# Side-chain replacements in a minibinder against a grass glutathione transferase

The target is a glutathione transferase from Poaceae.

Target sequence: MVDVWLEVENGHFSSAMSPIIFQTFVVPYFLGGKTDTKIVEENLEKLKTALDVYEARLSKFKYLAGDFVSLADISHVPAAYYLLGGPHASVLDAYPHVKAWIAEVLDRPSVKKVAQLMKMPSA

Starting binder sequence: MEDLEFFFSLFAFGAERGNERLYRFALFHIVVLAELDGMMPEIKREFKRQFPGYAKDWDEIYEEYERLQ

Structure prediction before any mutation:
Amino acid sequence: MVDVWLEVENGHFSSAMSPIIFQTFVVPYFLGGKTDTKIVEENLEKLKTALDVYEARLSKFKYLAGDFVSLADISHVPAAYYLLGGPHASVLDAYPHVKAWIAEVLDRPSVKKVAQLMKMPSA
Amino acid sequence: MEDLEFFFSLFAFGAERGNERLYRFALFHIVVLAELDGMMPEIKREFKRQFPGYAKDWDEIYEEYERLQ
């Protein structure tokens, strides 16, 4: 079950977030371009579809693979970090178990130490 | 891993364009992901295999990562 979660559901979350990260952070801050809001909106809808599945799972278990943290949770850290710290964090307001799960995973000492090194571009 | 694939692609994109800010940003995230996944030796080896001209950049970024811990 853990391996299925890692391969199938993780791919849907991260694959939706990658274009959002590129358009929101890479294009304006590294390429001098303008965010393509159509691409962002399309992938926000894909993200919400994935979050519906995650919310149902996390309403039953504290973590994705059960009531214990595993690599299934940790593998979401980069995408989750940019979602929570970016302009679309309010998407999580509709998904309270997902929101709590992201906060819990990012607050773990070993994760927090490493994740804070992923600074968002500011200038 | 989808996030790792994304940052590898972002590194290549930046390197192809001579955009050092971008490819070093991407490389730093690759190192962070390698730590989070517990796969640092495997990912280091794969990066240097794909981008042998940037092996020194990996070493510099890894050294920076270690100093910040």

All structures and binding effects described here, however plausible, are computed predictions and have not been measured.

## 1. L33I

With L33I, the binder is predicted to bind more tightly than the starting sequence. Position 33 lies in binder helix 2, and both leucine and isoleucine rest against target P78. Since the partner is unchanged, the gain may come from shape: isoleucine branches closer to the backbone and could fit the nonpolar proline ring more snugly. This design becomes the parent sequence, on which further replacements are made.

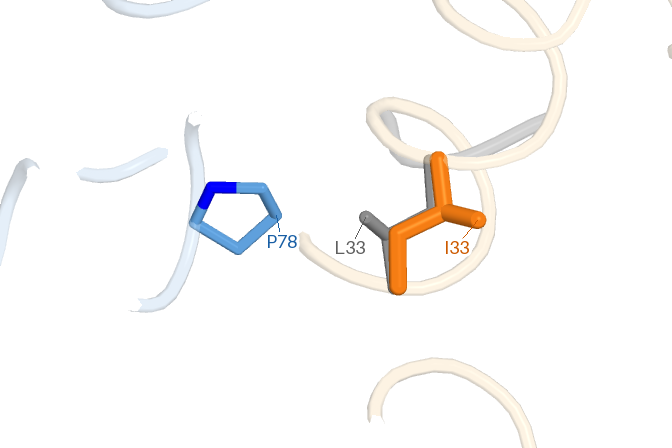
L33I beside target P78, with the old side chain in gray, the new one in orange and the target in blue. Here and below, any dashes link polar atoms that lie close in one sampled model; only those that persist from model to model count as bonds in the text.

## 2. I33V

The replacement I33V leaves predicted affinity about the same. Valine keeps the early branch but is one carbon smaller, and it only grazes target P78. Binder E2, E35 and L68 also lose contact with target S14, V114 and Q116, respectively, at no evident cost. Branching may therefore matter more than reach at position 33. The parent sequence keeps I33.

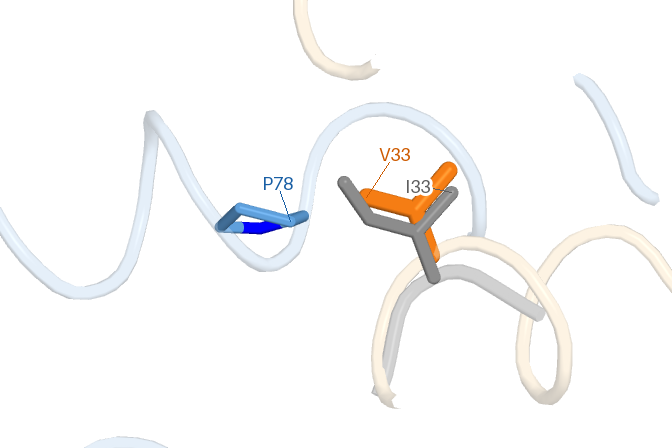
I33V next to target P78.

## 3. D3K

D3K is predicted to bind about as well as the parent sequence. In binder helix 1, aspartate hydrogen-bonds to target S14, whereas the longer lysine reaches the backbone of target S75. Elsewhere, the backbone of binder E2 gains a hydrogen bond to target N10, and binder Y65 meets target V114. One polar contact seems to stand in for another despite the reversed charge. D3 stays.

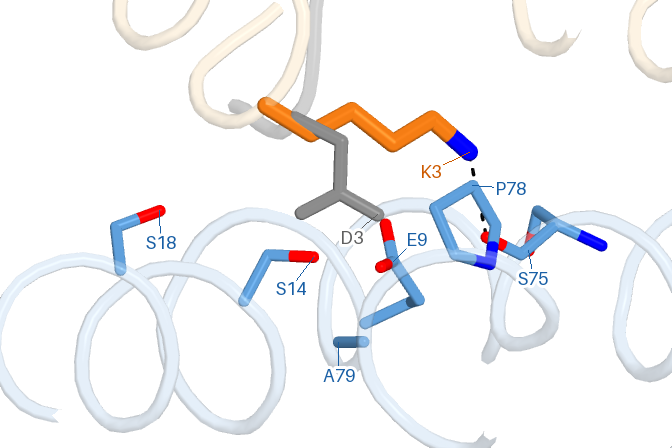
D3K among target residues including S14, S75, P78 and A79.

## 4. V32F

Predicted affinity is lower with V32F. Valine, in binder helix 2, sits against target V114, L117 and M118. Phenylalanine keeps V114 and M118, loses L117, and extends to target V77, P78 and A115, while binder D3 gains a hydrogen bond to the backbone of target A79. Touching more residues need not mean fitting better, and the rigid ring may crowd this space between target helices. The replacement is dropped.

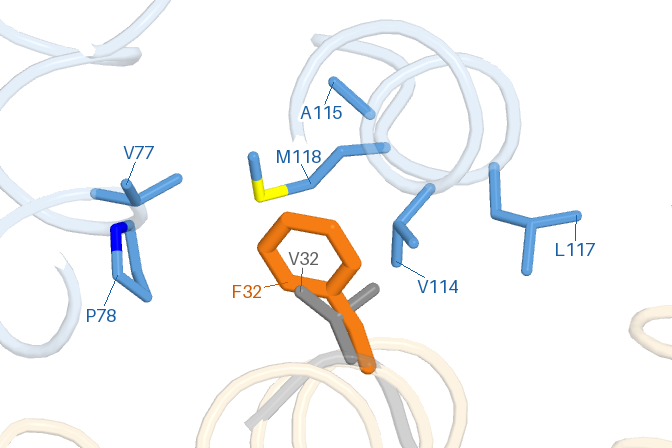
V32F with target V77, P78, V114, A115, L117 and M118.

## 5. V32M

V32M makes little difference to predicted affinity. Methionine touches the same target residues as valine: V114, L117 and M118. Binder L36 picks up target V111, and binder L68 loses target Q116. A flexible nonpolar chain can presumably adapt to this site in a way that phenylalanine cannot, though its length brings no clear benefit. The parent sequence retains V32.

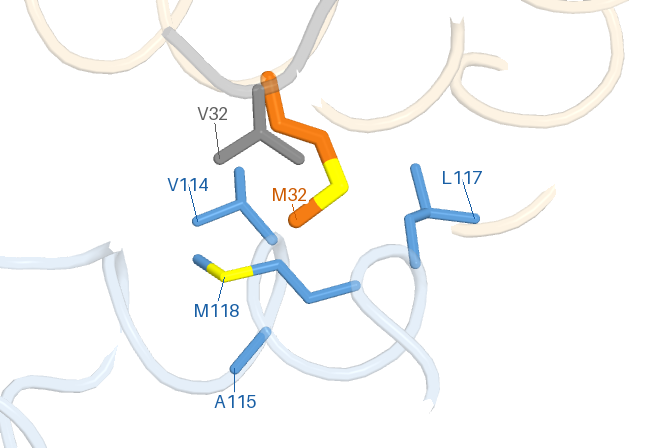
V32M against target V114, A115, L117 and M118.

## 6. F25P+H29Q

The design carrying F25P+H29Q is predicted to bind far more weakly. In helix 2 of the parent sequence, F25 lies against target F30 and P121, while H29 hydrogen-bonds to target Y82 and touches both Y82 and M118. The variant cannot be placed reliably on the target, so its contacts are unknown. Proline removes an aromatic surface and may distort the helix, and glutamine lacks the flat ring of histidine, but this design cannot separate their effects. Neither is kept.

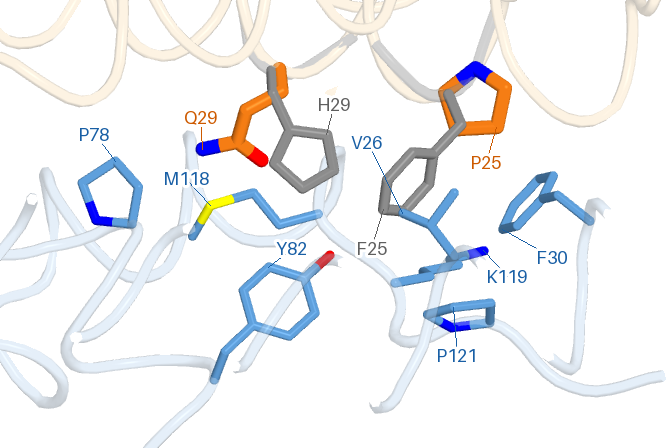
F25P+H29Q overlaid on the parent's pose, near target F30, Y82, M118 and P121.

## 7. E2N+L36D

With E2N+L36D, predicted affinity is much lower. Binder E2, in the N-terminal loop, touches target S14, and binder L36, in helix 2, nestles against target I74, V77 and V114. No dependable binding arrangement emerges for the variant. Burying a charged aspartate among those nonpolar residues would be costly, which makes L36D the likelier cause, although a contribution from E2N cannot be excluded. The parent sequence stands.

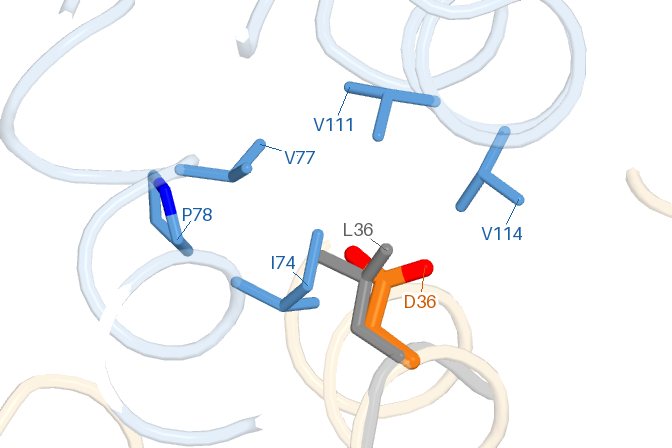
L36D superimposed on the parent's pose, with target I74, V77, P78, V111 and V114.

## 8. F6Q

F6Q is predicted to bind far worse than the parent sequence. The phenylalanine in binder helix 1 covers target S18, I21 and F22. With glutamine, the binder shifts and residue 6 meets target L71 instead. Binder E2, F25 and V32 also lose contact with target S14, P121 and L117, respectively. The ring plausibly helps to position the binder by covering a largely nonpolar patch that suits an amide poorly. F6 remains.

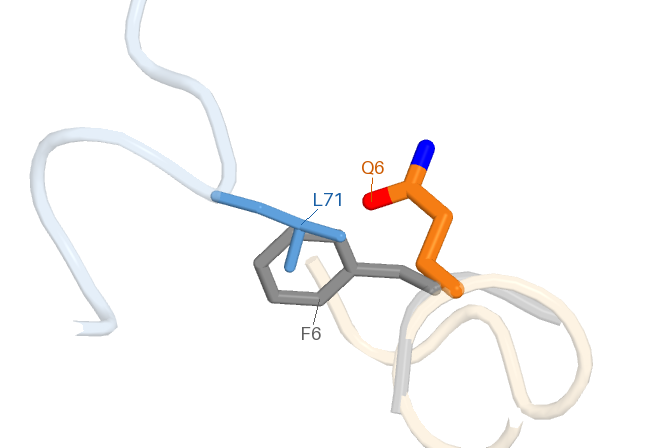
F6Q near target L71, with the previous binder laid onto the new pose.

## 9. F6Y+L10I

Combining F6Y+L10I gives much lower predicted affinity. Tyrosine still touches target S18 and F22 and adds a hydrogen bond to the S18 backbone, but it loses target I21. One turn along binder helix 1, leucine contacts target F22 and V26, whereas isoleucine finds no lasting partner. Both replacements look conservative, yet together they give up nonpolar contact that the hydrogen bond apparently cannot offset. Their separate shares are unknown, and both are discarded.

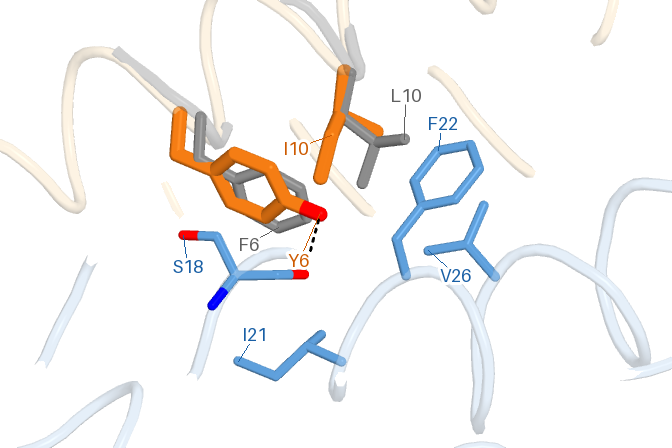
F6Y+L10I facing target S18, I21, F22 and V26.

## 10. E2S

Predicted affinity is higher with E2S. Glutamate in the binder's N-terminal loop leans on target S14, which the shorter serine only brushes. Meanwhile, the backbone of binder M1 gains a hydrogen bond to target S15. The smaller side chain may let the end of the chain settle against the target, so that the benefit comes through a neighbor. S2 joins I33 in the parent sequence.

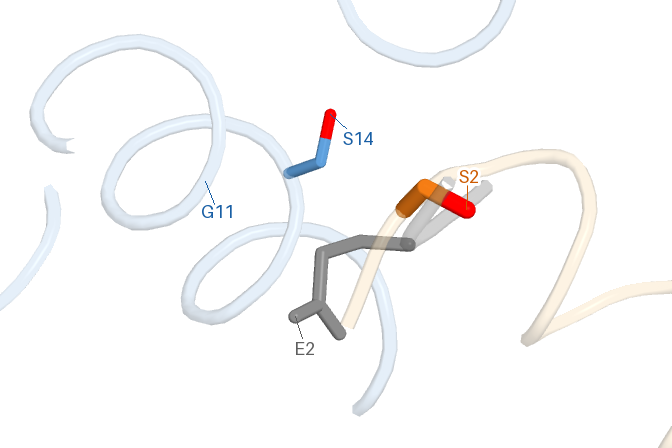
E2S alongside target G11 and S14.

## 11. L22A

The L22A design is predicted to bind much more weakly. Leucine in binder helix 2 contacts target V26 and F30, and with alanine the binder's position on the target becomes uncertain. A methyl group is probably too short to cover these nonpolar side chains, however well alanine suits a helix. L22 is retained.

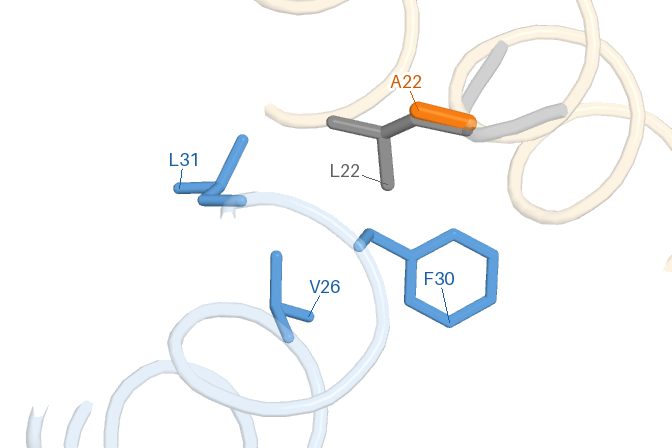
L22A placed on the parent's pose, beside target V26, F30 and L31.

## 12. H29G

H29G makes predicted affinity far lower. Histidine in binder helix 2 supplies a hydrogen bond to target Y82 and a ring that rests on target Y82 and M118. The variant has no reliable modelled placement, but glycine has no side chain to fill either role and may also loosen the helix. Which loss matters most is unresolved. The parent sequence keeps H29.

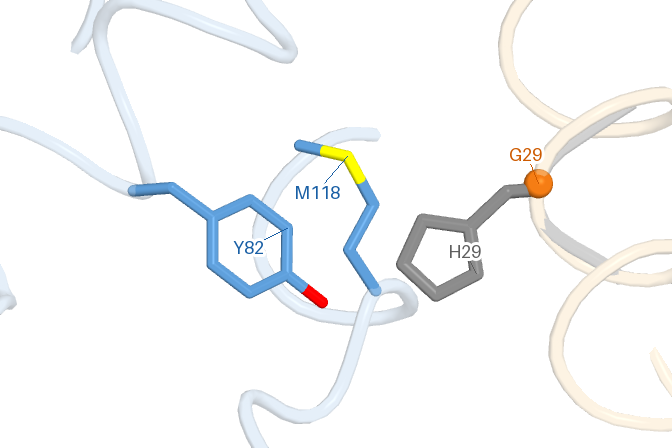
H29G overlaid on the parent's pose, with target Y82 and M118.

## 13. F25I

With F25I, the binder is predicted to bind far worse. The phenylalanine in binder helix 2 spans target F30 and P121, while the isoleucine variant yields no trustworthy arrangement to compare. Aromatic rings pair well with other aromatics and with proline, so nonpolar character alone is probably insufficient here. That reading also fits design 6, although two residues change there. F25 stays.

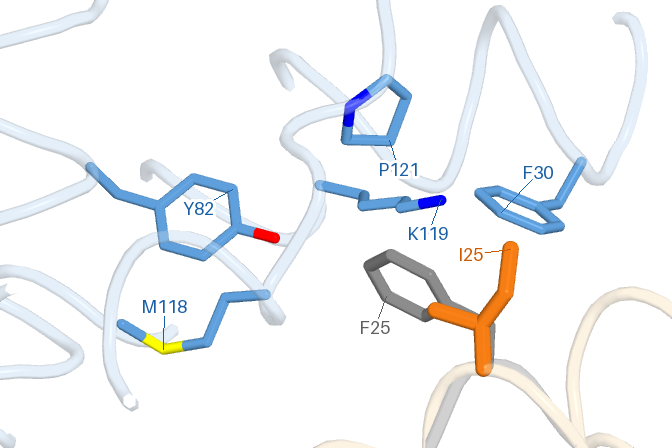
F25I superimposed on the parent's pose, near target F30, Y82, M118, K119 and P121.

## 14. Y65F+L68E

Y65F+L68E is predicted to bind better than the parent sequence. Both positions lie in binder helix 4 and initially touch target L117. F65 keeps that contact and adds target V114, whereas E68 only skims target L117 and K119. Elsewhere, binder D3 gains contact with target A79, and binder L36 loses target I74.

Removing the hydroxyl may let the ring sit closer to the nonpolar surface, and glutamate may suit an edge near a positively charged lysine. Neither replacement is tested alone, so the credit belongs to the pair. Both enter the parent sequence.

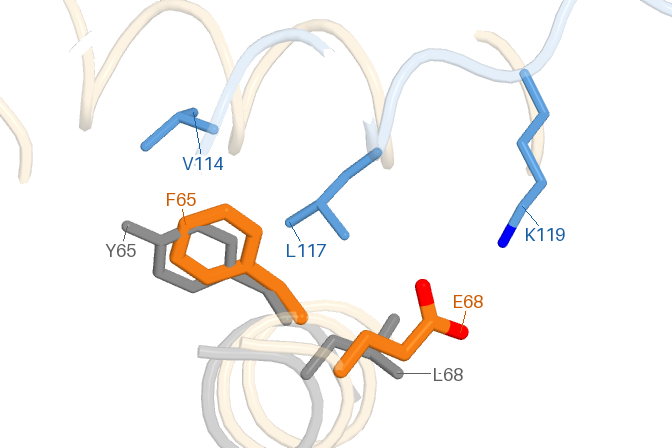
Y65F+L68E next to target V114, L117 and K119.

## 15. D37L

Predicted affinity is essentially unchanged by D37L. Aspartate in binder helix 2 touches target L71, and leucine touches target S75 instead. The new side chain thus finds no nonpolar partner, which may explain why the added hydrophobicity brings no gain. D37 remains in place.

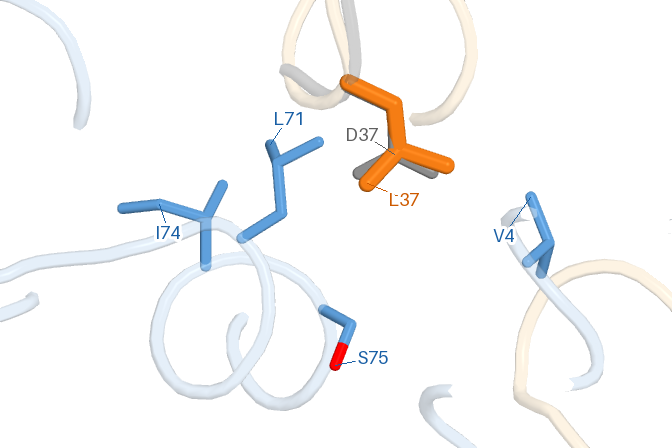
D37L with target V4, L71, I74 and S75.

## 16. M1Q

The M1Q design is predicted to bind about as tightly as the parent sequence. At the binder's N-terminus, M1 hydrogen-bonds through its backbone to target S15, including to the backbone of that serine. Q1 loses the backbone-to-backbone link but still bonds to S15 through its own main chain. Side-chain identity probably matters little for such a contact. The replacement is not carried forward.

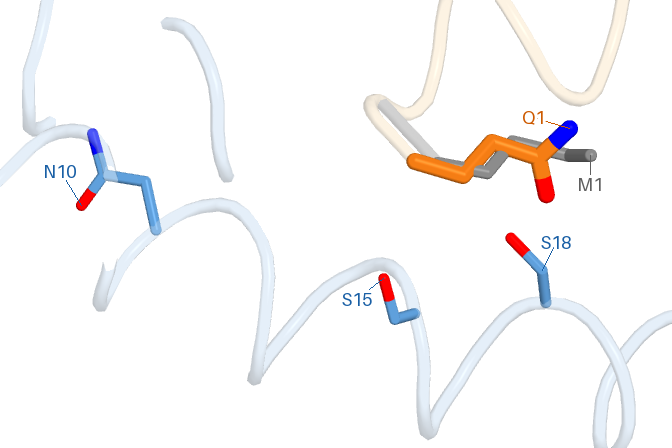
M1Q near target N10, S15 and S18.

## 17. F6V

F6V is predicted to bind more weakly. In binder helix 1, valine maintains contact with target S18 but no longer reaches target I21 or F22. Because valine is itself nonpolar, the loss suggests that this position needs size and reach as well. The parent sequence is unchanged.

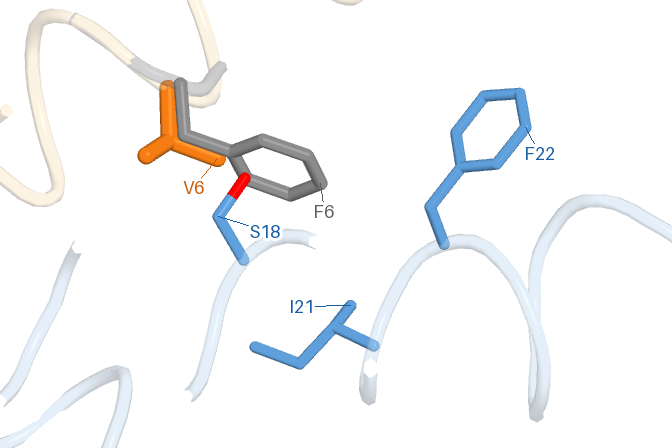
F6V facing target S18, I21 and F22.

## 18. F6Q

Made in the parent sequence that now includes S2, F65 and E68, F6Q gives lower predicted affinity. Glutamine touches target S18 and hydrogen-bonds to it, but gives up the ring's contacts with target I21 and F22. A polar bond again seems a poor exchange for nonpolar contact. The penalty is smaller than in design 8, where the whole binder shifts, suggesting that the cost of a replacement depends on the surrounding sequence. F6 is kept.

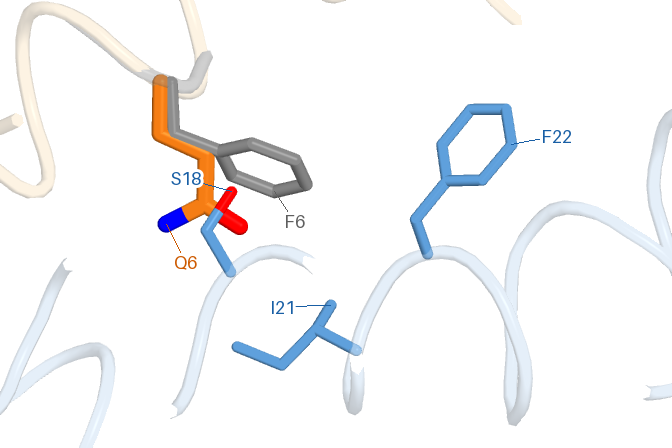
F6Q beside target S18, I21 and F22.

## The resulting binder and what this target wants

The best design overall is design 14, which carries E2S+L33I+Y65F+L68E and is predicted to bind far more tightly than the starting sequence. Its interface is modelled with confidence.

Final binder sequence: MSDLEFFFSLFAFGAERGNERLYRFALFHIVVIAELDGMMPEIKREFKRQFPGYAKDWDEIYEEFEREQ

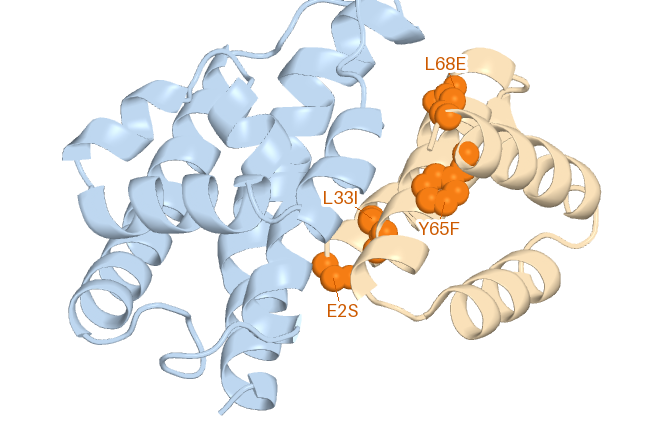
The whole final complex, with the target in pale blue, the binder in pale orange and the side chains that differ from the start as orange spheres.

The predictions favor large nonpolar side chains over the target surface formed by I21, F22, V26, F30 and L31. Binder F6, L22 and F25 have the clearest support, since every single replacement tried at these positions lowers predicted affinity. Phenylalanine is preferred at 6 and 25, and the reach of leucine at 22. Binder L10 and F13 cover the same surface, though neither is tested alone. Binder H29 also appears central, combining ring contact with a hydrogen bond to target Y82.

Against target V77, P78, V114, L117 and M118, the predictions favor closely fitting aliphatic residues on binder helix 2: valine or methionine at 32, isoleucine or valine at 33, and probably leucine at 36. On binder helix 4, F65 and E68 are favored as a pair. Serine is preferred to glutamate at binder position 2, while positions 1, 3 and 37 tolerate the quite different side chains tried there.

The predictions argue against shrinking the main nonpolar side chains, trading their contacts for hydrogen bonds, putting a bulky ring at binder position 32, or using glycine at 29. Proline at 25, aspartate at 36 and the combination F6Y+L10I also look unfavorable, although that evidence comes only from paired replacements.